Replacements in an antibody Fv against the toxin RelE

The target is the addiction module toxin RelE, from the Terrabacteria group: MPEFQLVPSKRFEDDFRELPKKIQSQVLKALDRIKTDPYHGQKLRGVKIGQYRYRVGDYRIRYDIERLAIYLHVVRHRSEVYRK

The starting Fv, with each chain numbered sequentially, is: VH: QVQLVESGGGVVRPGRSLRLSCAASGFTFSKYLMNWVRQAPGKGLEWVAYITGALIIIYYRDSVKGRFTISRDDSKNTLYLQMNSLRTEDTAVYYCARTNRDYDPGGIFISAMDVWGLGTTVTVSS VL: DIVMTQSPLSLSVTPGEPASISCRSSQSLLSRGGNSLLDWYLQKPGHSPQLLIYLASKRFSGVPDRFSGSGSGTEYTLKISRVEAEDVGVYYCMQTRLIPLTFGQGTKLEIK

Backbone model:
Amino acid sequence: MPEFQLVPSKRFEDDFRELPKKIQSQVLKALDRIKTDPYHGQKLRGVKIGQYRYRVGDYRIRYDIERLAIYLHVVRHRSEVYRK
Amino acid sequence: QVQLVESGGGVVRPGRSLRLSCAASGFTFSKYLMNWVRQAPGKGLEWVAYITGALIIIYYRDSVKGRFTISRDDSKNTLYLQMNSLRTEDTAVYYCARTNRDYDPGGIFISAMDVWGLGTTVTVSS
Amino acid sequence: DIVMTQSPLSLSVTPGEPASISCRSSQSLLSRGGNSLLDWYLQKPGHSPQLLIYLASKRFSGVPDRFSGSGSGTEYTLKISRVEAEDVGVYYCMQTRLIPLTFGQGTKLEIK
Repeated sequence: MPEFQLVPSKRFEDDFRELPKKIQSQVLKALDRIKTDPYHGQKLRGVKIGQYRYRVGDYRIRYDIERLAIYLHVVRHRSEVYRK
Repeated sequence: QVQLVESGGGVVRPGRSLRLSCAASGFTFSKYLMNWVRQAPGKGLEWVAYITGALIIIYYRDSVKGRFTISRDDSKNTLYLQMNSLRTEDTAVYYCARTNRDYDPGGIFISAMDVWGLGTTVTVSS
Repeated sequence: DIVMTQSPLSLSVTPGEPASISCRSSQSLLSRGGNSLLDWYLQKPGHSPQLLIYLASKRFSGVPDRFSGSGSGTEYTLKISRVEAEDVGVYYCMQTRLIPLTFGQGTKLEIK
């Protein structure tokens, strides 16, 4: 099977740095799962960036799939307001 | 002034090891993806490896996978390349280069090697 | 791997005349947003590479406007409207869409 490639944005890495250490560990495990099967995430309608969402406790990883690349957009708490 | 300076090159026999360093200054090193790119004598550019910032996601070109290890120490603003089991085909000038990866306000993913070091020469010969 | 092919590999130009360098990719470099993930670099004799153009057509800071990039999909062009002596060197295209990142073979530009 072709291997997907994780491509984190600078914003994703900034978000990751600010996460609690416990959540950072959970996000890293989630990224392994996303890399293995990126279509397991929930596809969102009506958004241009971060069309897939993956749940990590109270946090959400948003990403896009482009051929064999997985563009990591943001990781935010579910309570944060999303702007369109 | 943004600057990258490589060091640690030298002349070694096949099968030996070298460790390259890339000292960064003038920018927040931890926020940038860092690359190693090499150029064999009289040849073109060849991407070797990169390492992201906080996530520490690493990729290598196939021909060095298992032999080379890229790493970074953000507290020292330094990128490393540990090169084991060197072969004559690894002979090259090695550059470090930074990449700024982001989405601009229009959602366009930007990724370019906008700062390059001066290079350090690795010669692998018997 | 995405193979990048440049043409010509060598180019001799009279000062003040235009130059054109082509770069072809084995796969499309278009992103979902419609941007082409291709850079152009110049390596002047005895120097490190320097970024000229990113996203196929955007000039990097400080790059003279006689340099322009165009193209989409699998075909890309770097143009120099009036070649100057300081433009001598080797020009590389590089795709940034997929790992491994891959360069073209380079195009050596010389002055007649």

Every structure and binding effect described here is a computed prediction rather than a measurement.

1. With heavy-chain L to Y at position 55 and R to L at position 101, is binding to RelE tightened or loosened? Prediction: loosened, and by a lot. Heavy-chain L55 nestles among target P8, F12, E13 and F16 and hydrogen-bonds to E13 through its backbone, while R101 only skims target V7 through K10. Tyrosine may be too large for the leucine's niche, but the design cannot be placed reliably and either replacement could be responsible. The starting Fv remains the reference, the best design so far.

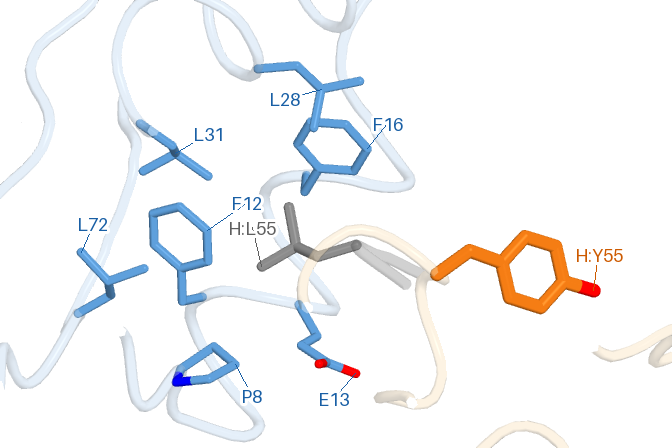
Heavy-chain L to Y at position 55 near target P8, F12, E13 and F16, with the old side chain gray, the new one orange and target residues blue. Only one of the repeated predictions is pictured each time, with dashes for its possible hydrogen bonds; the text follows the consensus of the predictions, so the two can differ.

2. Is binding preserved, improved or reduced following heavy-chain I to F at position 57 and light-chain S to E at position 28? Prediction: reduced. In the reference, I57 rests against target L6 and P8, and the S28 backbone hydrogen-bonds to target R67. A glutamate near that arginine sounds attractive, whereas a rigid phenyl ring could crowd the isoleucine's site. With no dependable model of the complex, neither idea can be checked.

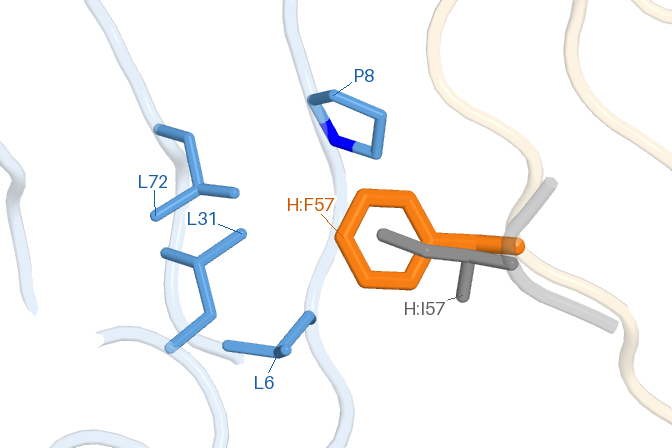
Heavy-chain I to F at position 57, near target L6 and P8.

3. Could light-chain S to G at position 31 and L to Y at position 37 cost the binder some of its grip? Prediction: no, the grip tightens. Position 31 grazes target E66 both before and after. L37 has no lasting contact with RelE, but the longer Y37 just reaches target Y71. This meeting of aromatic side chains may help, though it is light and the replacements are not tested separately. Both enter the reference.

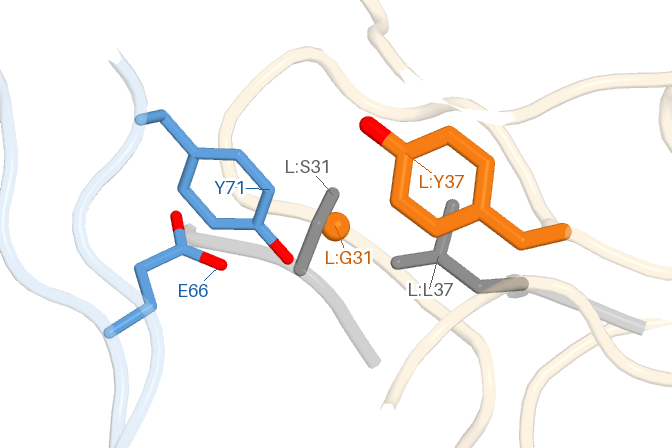
Light-chain S to G at position 31 and L to Y at position 37, with target E66 and Y71.

4. In what direction, if any, would heavy-chain A to P at position 54 move binding? Prediction: it stays about where it is. A54 lies against target F16 and R17 and makes a backbone hydrogen bond to E13. Proline has no amide hydrogen to donate, but its ring contacts all three residues, which may offset the missing bond. The reference keeps alanine.

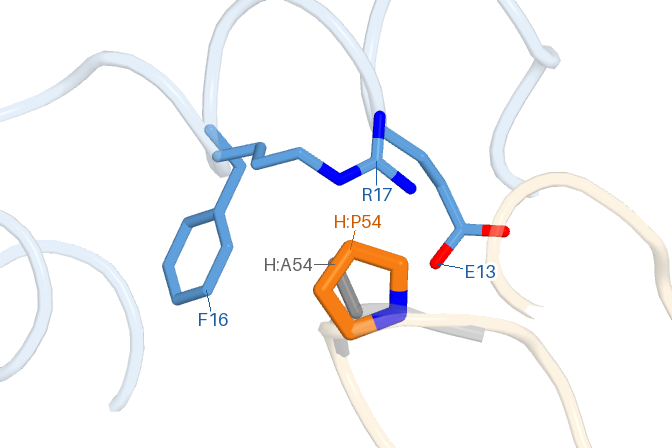
Heavy-chain A to P at position 54, beside target E13, F16 and R17.

5. Do heavy-chain K to W at position 31 and A to K at position 54 compromise binding relative to the reference? Prediction: yes, they do. W31 leans on target R17, which K31 only brushes, and K54 still meets target F16 and R17. However, heavy-chain positions 54 and 55 lose their backbone bonds to target E13, and heavy-chain S30 loses its bond to R17. The larger side chains may together push these loops out of register with the target helix.

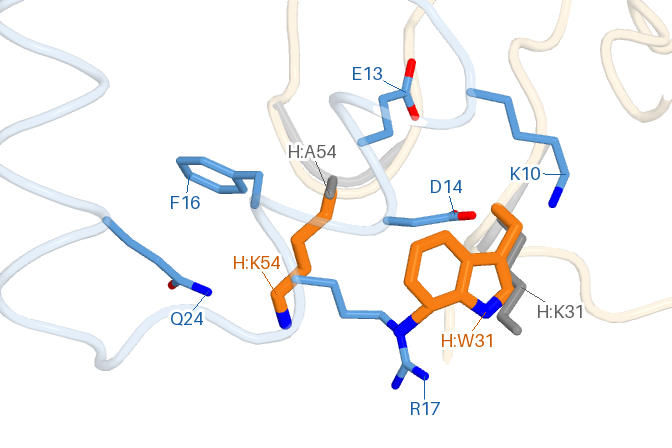
Heavy-chain K to W at position 31 and A to K at position 54, near target E13, F16 and R17.

6. With heavy-chain T to R at position 52 and light-chain R to Y at position 97, is binding tightened or loosened? Prediction: greatly loosened. In the reference, T52 sits against target P8, while R97 forms a salt bridge with target E66 and a hydrogen bond to Y71, despite the nearby positive charge of R67. The new design has no trustworthy placement. Crowding at position 52 and loss of the charge at 97 are both plausible causes.

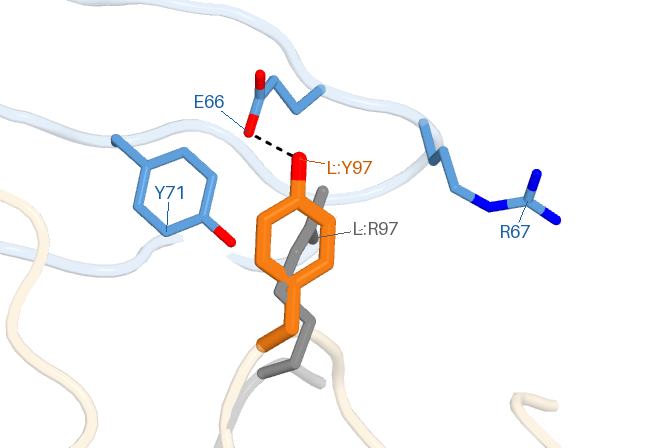
Light-chain R to Y at position 97, with target E66, R67 and Y71.

7. Is binding preserved, improved or reduced following heavy-chain K to G at position 31? Prediction: preserved. A faint contact with target R17 gives way to one with target K10, and heavy-chain S30 loses its backbone bond to R17. Neither the lysine side chain nor that bond seems essential. The reference is unchanged.

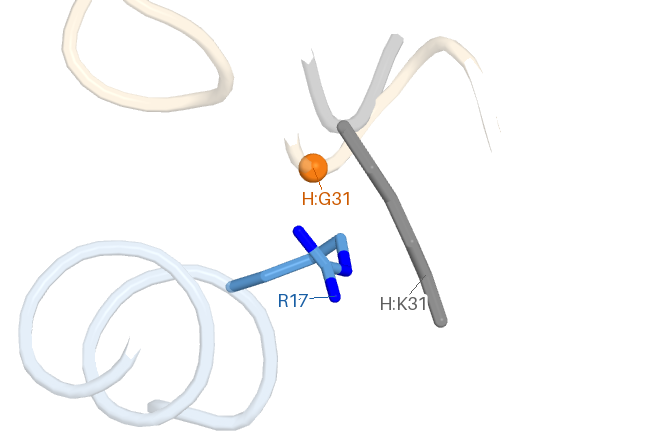
Heavy-chain K to G at position 31, beside target R17.

8. Could heavy-chain T to H at position 52 cost the binder some grip? Prediction: yes, the grip loosens. Histidine keeps threonine's contact with target P8 and makes its own hydrogen bond to target E13, but heavy-chain G53, A54 and L55 all lose their backbone bonds to that glutamate. The bulkier ring apparently disrupts the loop that cradles the carboxylate, and its own bond is poor compensation.

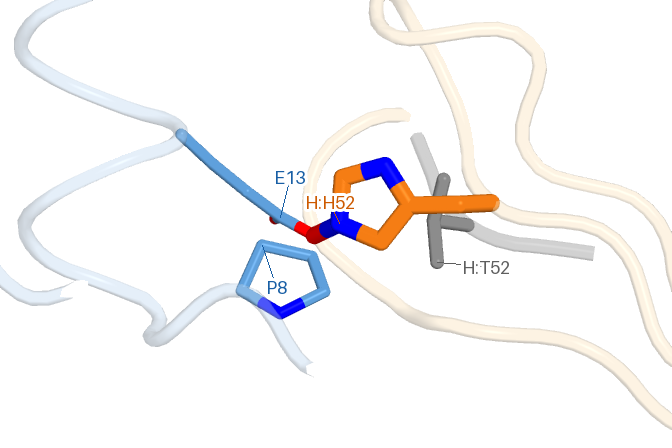
Heavy-chain T to H at position 52, with target P8 and E13.

9. In what direction, if any, would heavy-chain K to Q at position 31 and Y to I at position 50 move binding? Prediction: neither way to speak of. Q31 brushes target R17 much as lysine does, and I50 gives up the tyrosine's marginal contact with target L6. Both positions look peripheral, and neither replacement is kept.

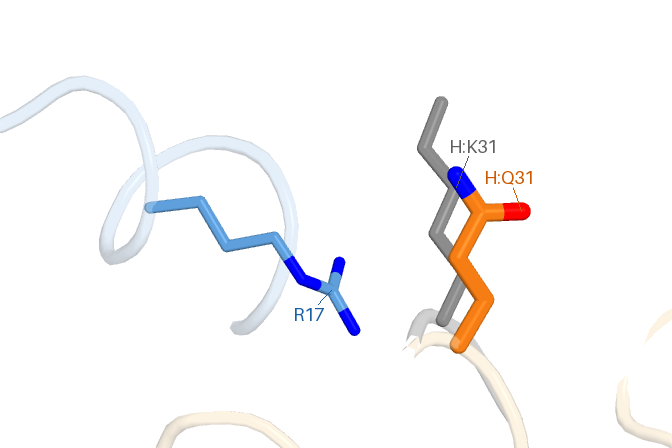
Heavy-chain K to Q at position 31, beside target R17.

10. Do heavy-chain A to K at position 54 and light-chain L to S at position 98 compromise binding? Prediction: yes, severely. In the reference, A54 engages target E13, F16 and R17, while L98 only skims target Q5 and A69. No reliable complex emerges for this design. Lysine at 54 also appears in design 5, so a long, positive side chain beside R17 is suspect, although it is never tried alone.

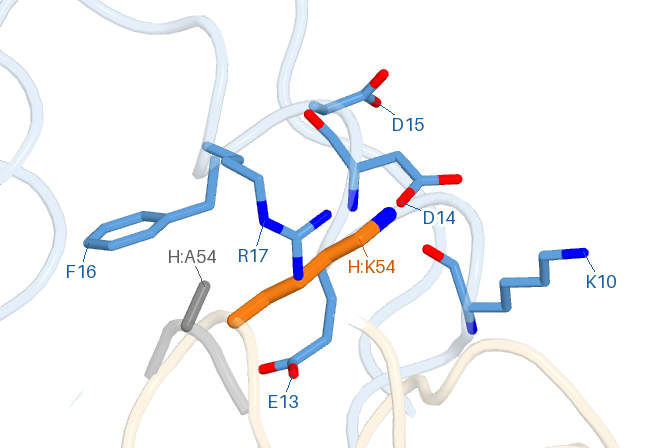
Heavy-chain A to K at position 54, with the variant laid onto the earlier design's pose near target E13, F16 and R17.

11. With heavy-chain G to A at position 53, is binding tightened or loosened? Prediction: tightened, by the look of it. Both residues make a backbone bond to target E13, so the contacts do not explain the gain. Alanine is less flexible than glycine and may help hold the loop in its binding shape. A53 joins the reference.

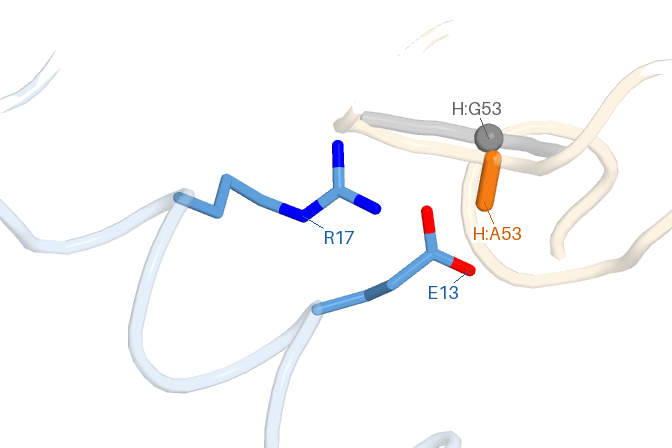
Heavy-chain G to A at position 53, with target E13 and R17.

12. Is binding preserved, improved or reduced following heavy-chain T to K at position 52 and light-chain R to L at position 97? Prediction: reduced. K52 still meets target P8 but lacks the bond that threonine makes to E13 in the current reference. L97 trades arginine's hold on target E66 and R67 for glancing contacts with Q5 and R67. The Fv shifts, and heavy-chain Y50 and Y59 find new contacts along target E3 to Q5. Meanwhile, heavy-chain S30, A53 and A54 lose their backbone bonds to the target helix, partly echoing design 8, although the blame here cannot be divided.

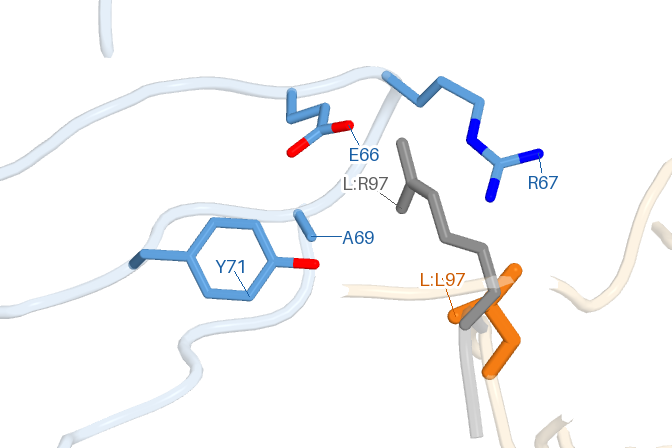
Light-chain R to L at position 97, near target E66, R67 and Y71.

13. Could heavy-chain G to Y at position 106 and G to V at position 107 cost the binder some grip? Prediction: no, the grip stays much as before. Y106 spreads over target I49, Y82 and K84, where glycine only grazes I49, and V107 loses slight contacts with target I49 and H73. The effects may cancel, or the added contact may be worth little. The reference keeps both glycines.

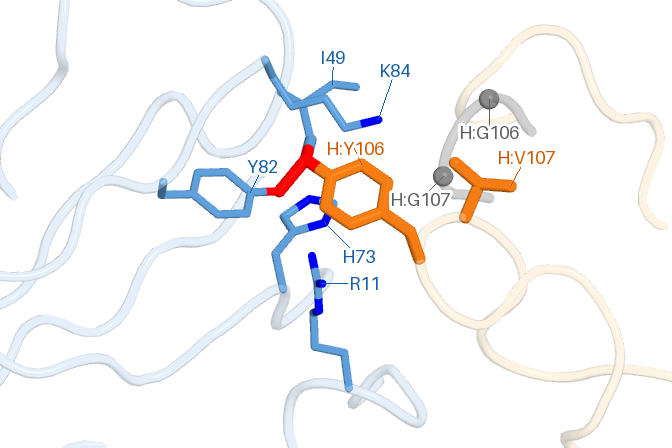
Heavy-chain G to Y at position 106 and G to V at position 107, with the old binder laid onto the new pose near target I49, H73, Y82 and K84.

14. In what direction, if any, would light-chain G to L at position 33 and I to L at position 99 move binding? Prediction: upward. G33 has no stable partner, whereas L33 lies against target K48, a residue whose long hydrocarbon stem can suit leucine. Position 99 keeps its packing and backbone bond with target Q5. The new contact offers a possible explanation, but neither replacement is isolated. Both pass into the reference.

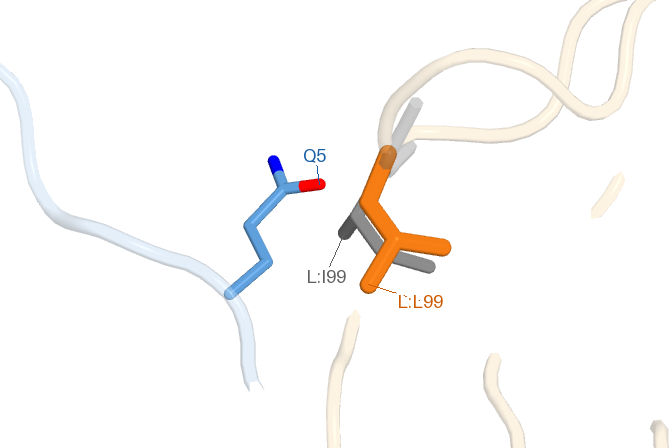
Light-chain I to L at position 99, beside target Q5.

15. Do heavy-chain A to L at position 112 and light-chain L to I at position 99 compromise binding? Prediction: no, they improve it. The restored I99 engages target Q5 just as leucine does, and position 112 makes no sustained target contact with either side chain. Elsewhere, heavy-chain R101 gains a hydrogen bond to the backbone of target P8. L112 might steady the loop it shares with R101, though its own contribution is uncertain. This design becomes the reference.

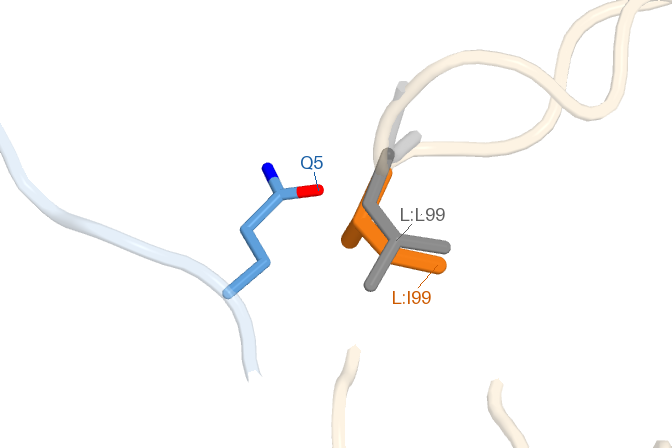
Light-chain L to I at position 99, beside target Q5.

16. With heavy-chain G to R at position 107 and light-chain I to V at position 99, is binding tightened or loosened? Prediction: seemingly neither. V99 retains the contacts with target Q5, and R107 loses glycine's light touch on target I49. Heavy-chain R101 gains a salt bridge to target E13 and, along with heavy-chain D102, settles against target K10. In exchange, heavy-chain Y32, Y103 and G106 lose contacts with target K10, I49 and K48, respectively. Gains and losses appear to balance, and the reference stands.

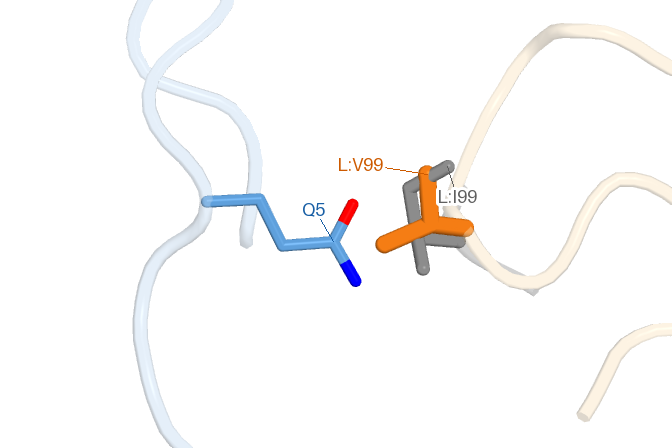
Light-chain I to V at position 99, beside target Q5.

The best of the series is design 15, predicted to bind far better than the starting Fv. It carries heavy-chain A53 and L112 together with light-chain G31, L33 and Y37.

Its sequence is: VH: QVQLVESGGGVVRPGRSLRLSCAASGFTFSKYLMNWVRQAPGKGLEWVAYITAALIIIYYRDSVKGRFTISRDDSKNTLYLQMNSLRTEDTAVYYCARTNRDYDPGGIFISLMDVWGLGTTVTVSS VL: DIVMTQSPLSLSVTPGEPASISCRSSQSLLGRLGNSYLDWYLQKPGHSPQLLIYLASKRFSGVPDRFSGSGSGTEYTLKISRVEAEDVGVYYCMQTRLIPLTFGQGTKLEIK

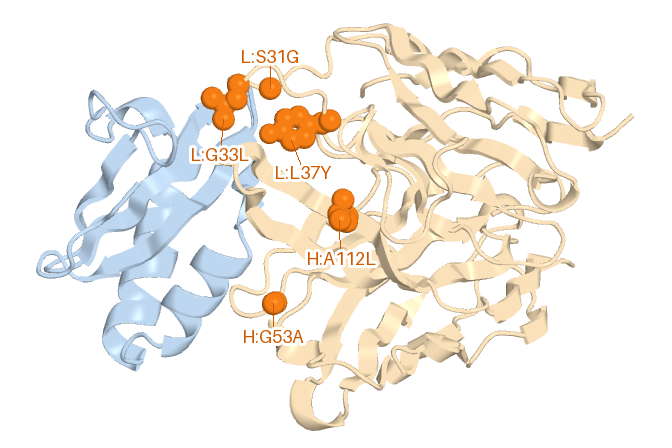
The whole final complex, with RelE pale blue, the Fv pale orange and the side chains that differ from the start as orange spheres.

Against RelE, the predictions favor a compact heavy-chain loop whose backbone at positions 53 to 55 cradles target E13. That means threonine at 52, alanine over glycine at 53, and alanine or proline at 54. Beside them, the aliphatic L55 and I57 cover the nonpolar patch around target L6, P8, F12 and F16. The aromatic heavy-chain residues Y59, Y103 and F109 extend the interface over the target's strands, though no design varies them.

On the light chain, the favored design sets positive R32 and R97 against the acidic patch of target D64 and E66, with leucine at 33 meeting target K48 and tyrosine at 37 meeting Y71. Light-chain position 99 keeps its backbone bond to target Q5 as isoleucine, leucine or valine.

The predictions argue against large side chains at heavy-chain 52. More tentatively, because the evidence comes from paired replacements, they disfavor lysine at heavy-chain 54, aromatic rings at heavy-chain 55 and 57, and removing light-chain R97. Extra contact is not expected to pay when it costs the loop its hold on target E13.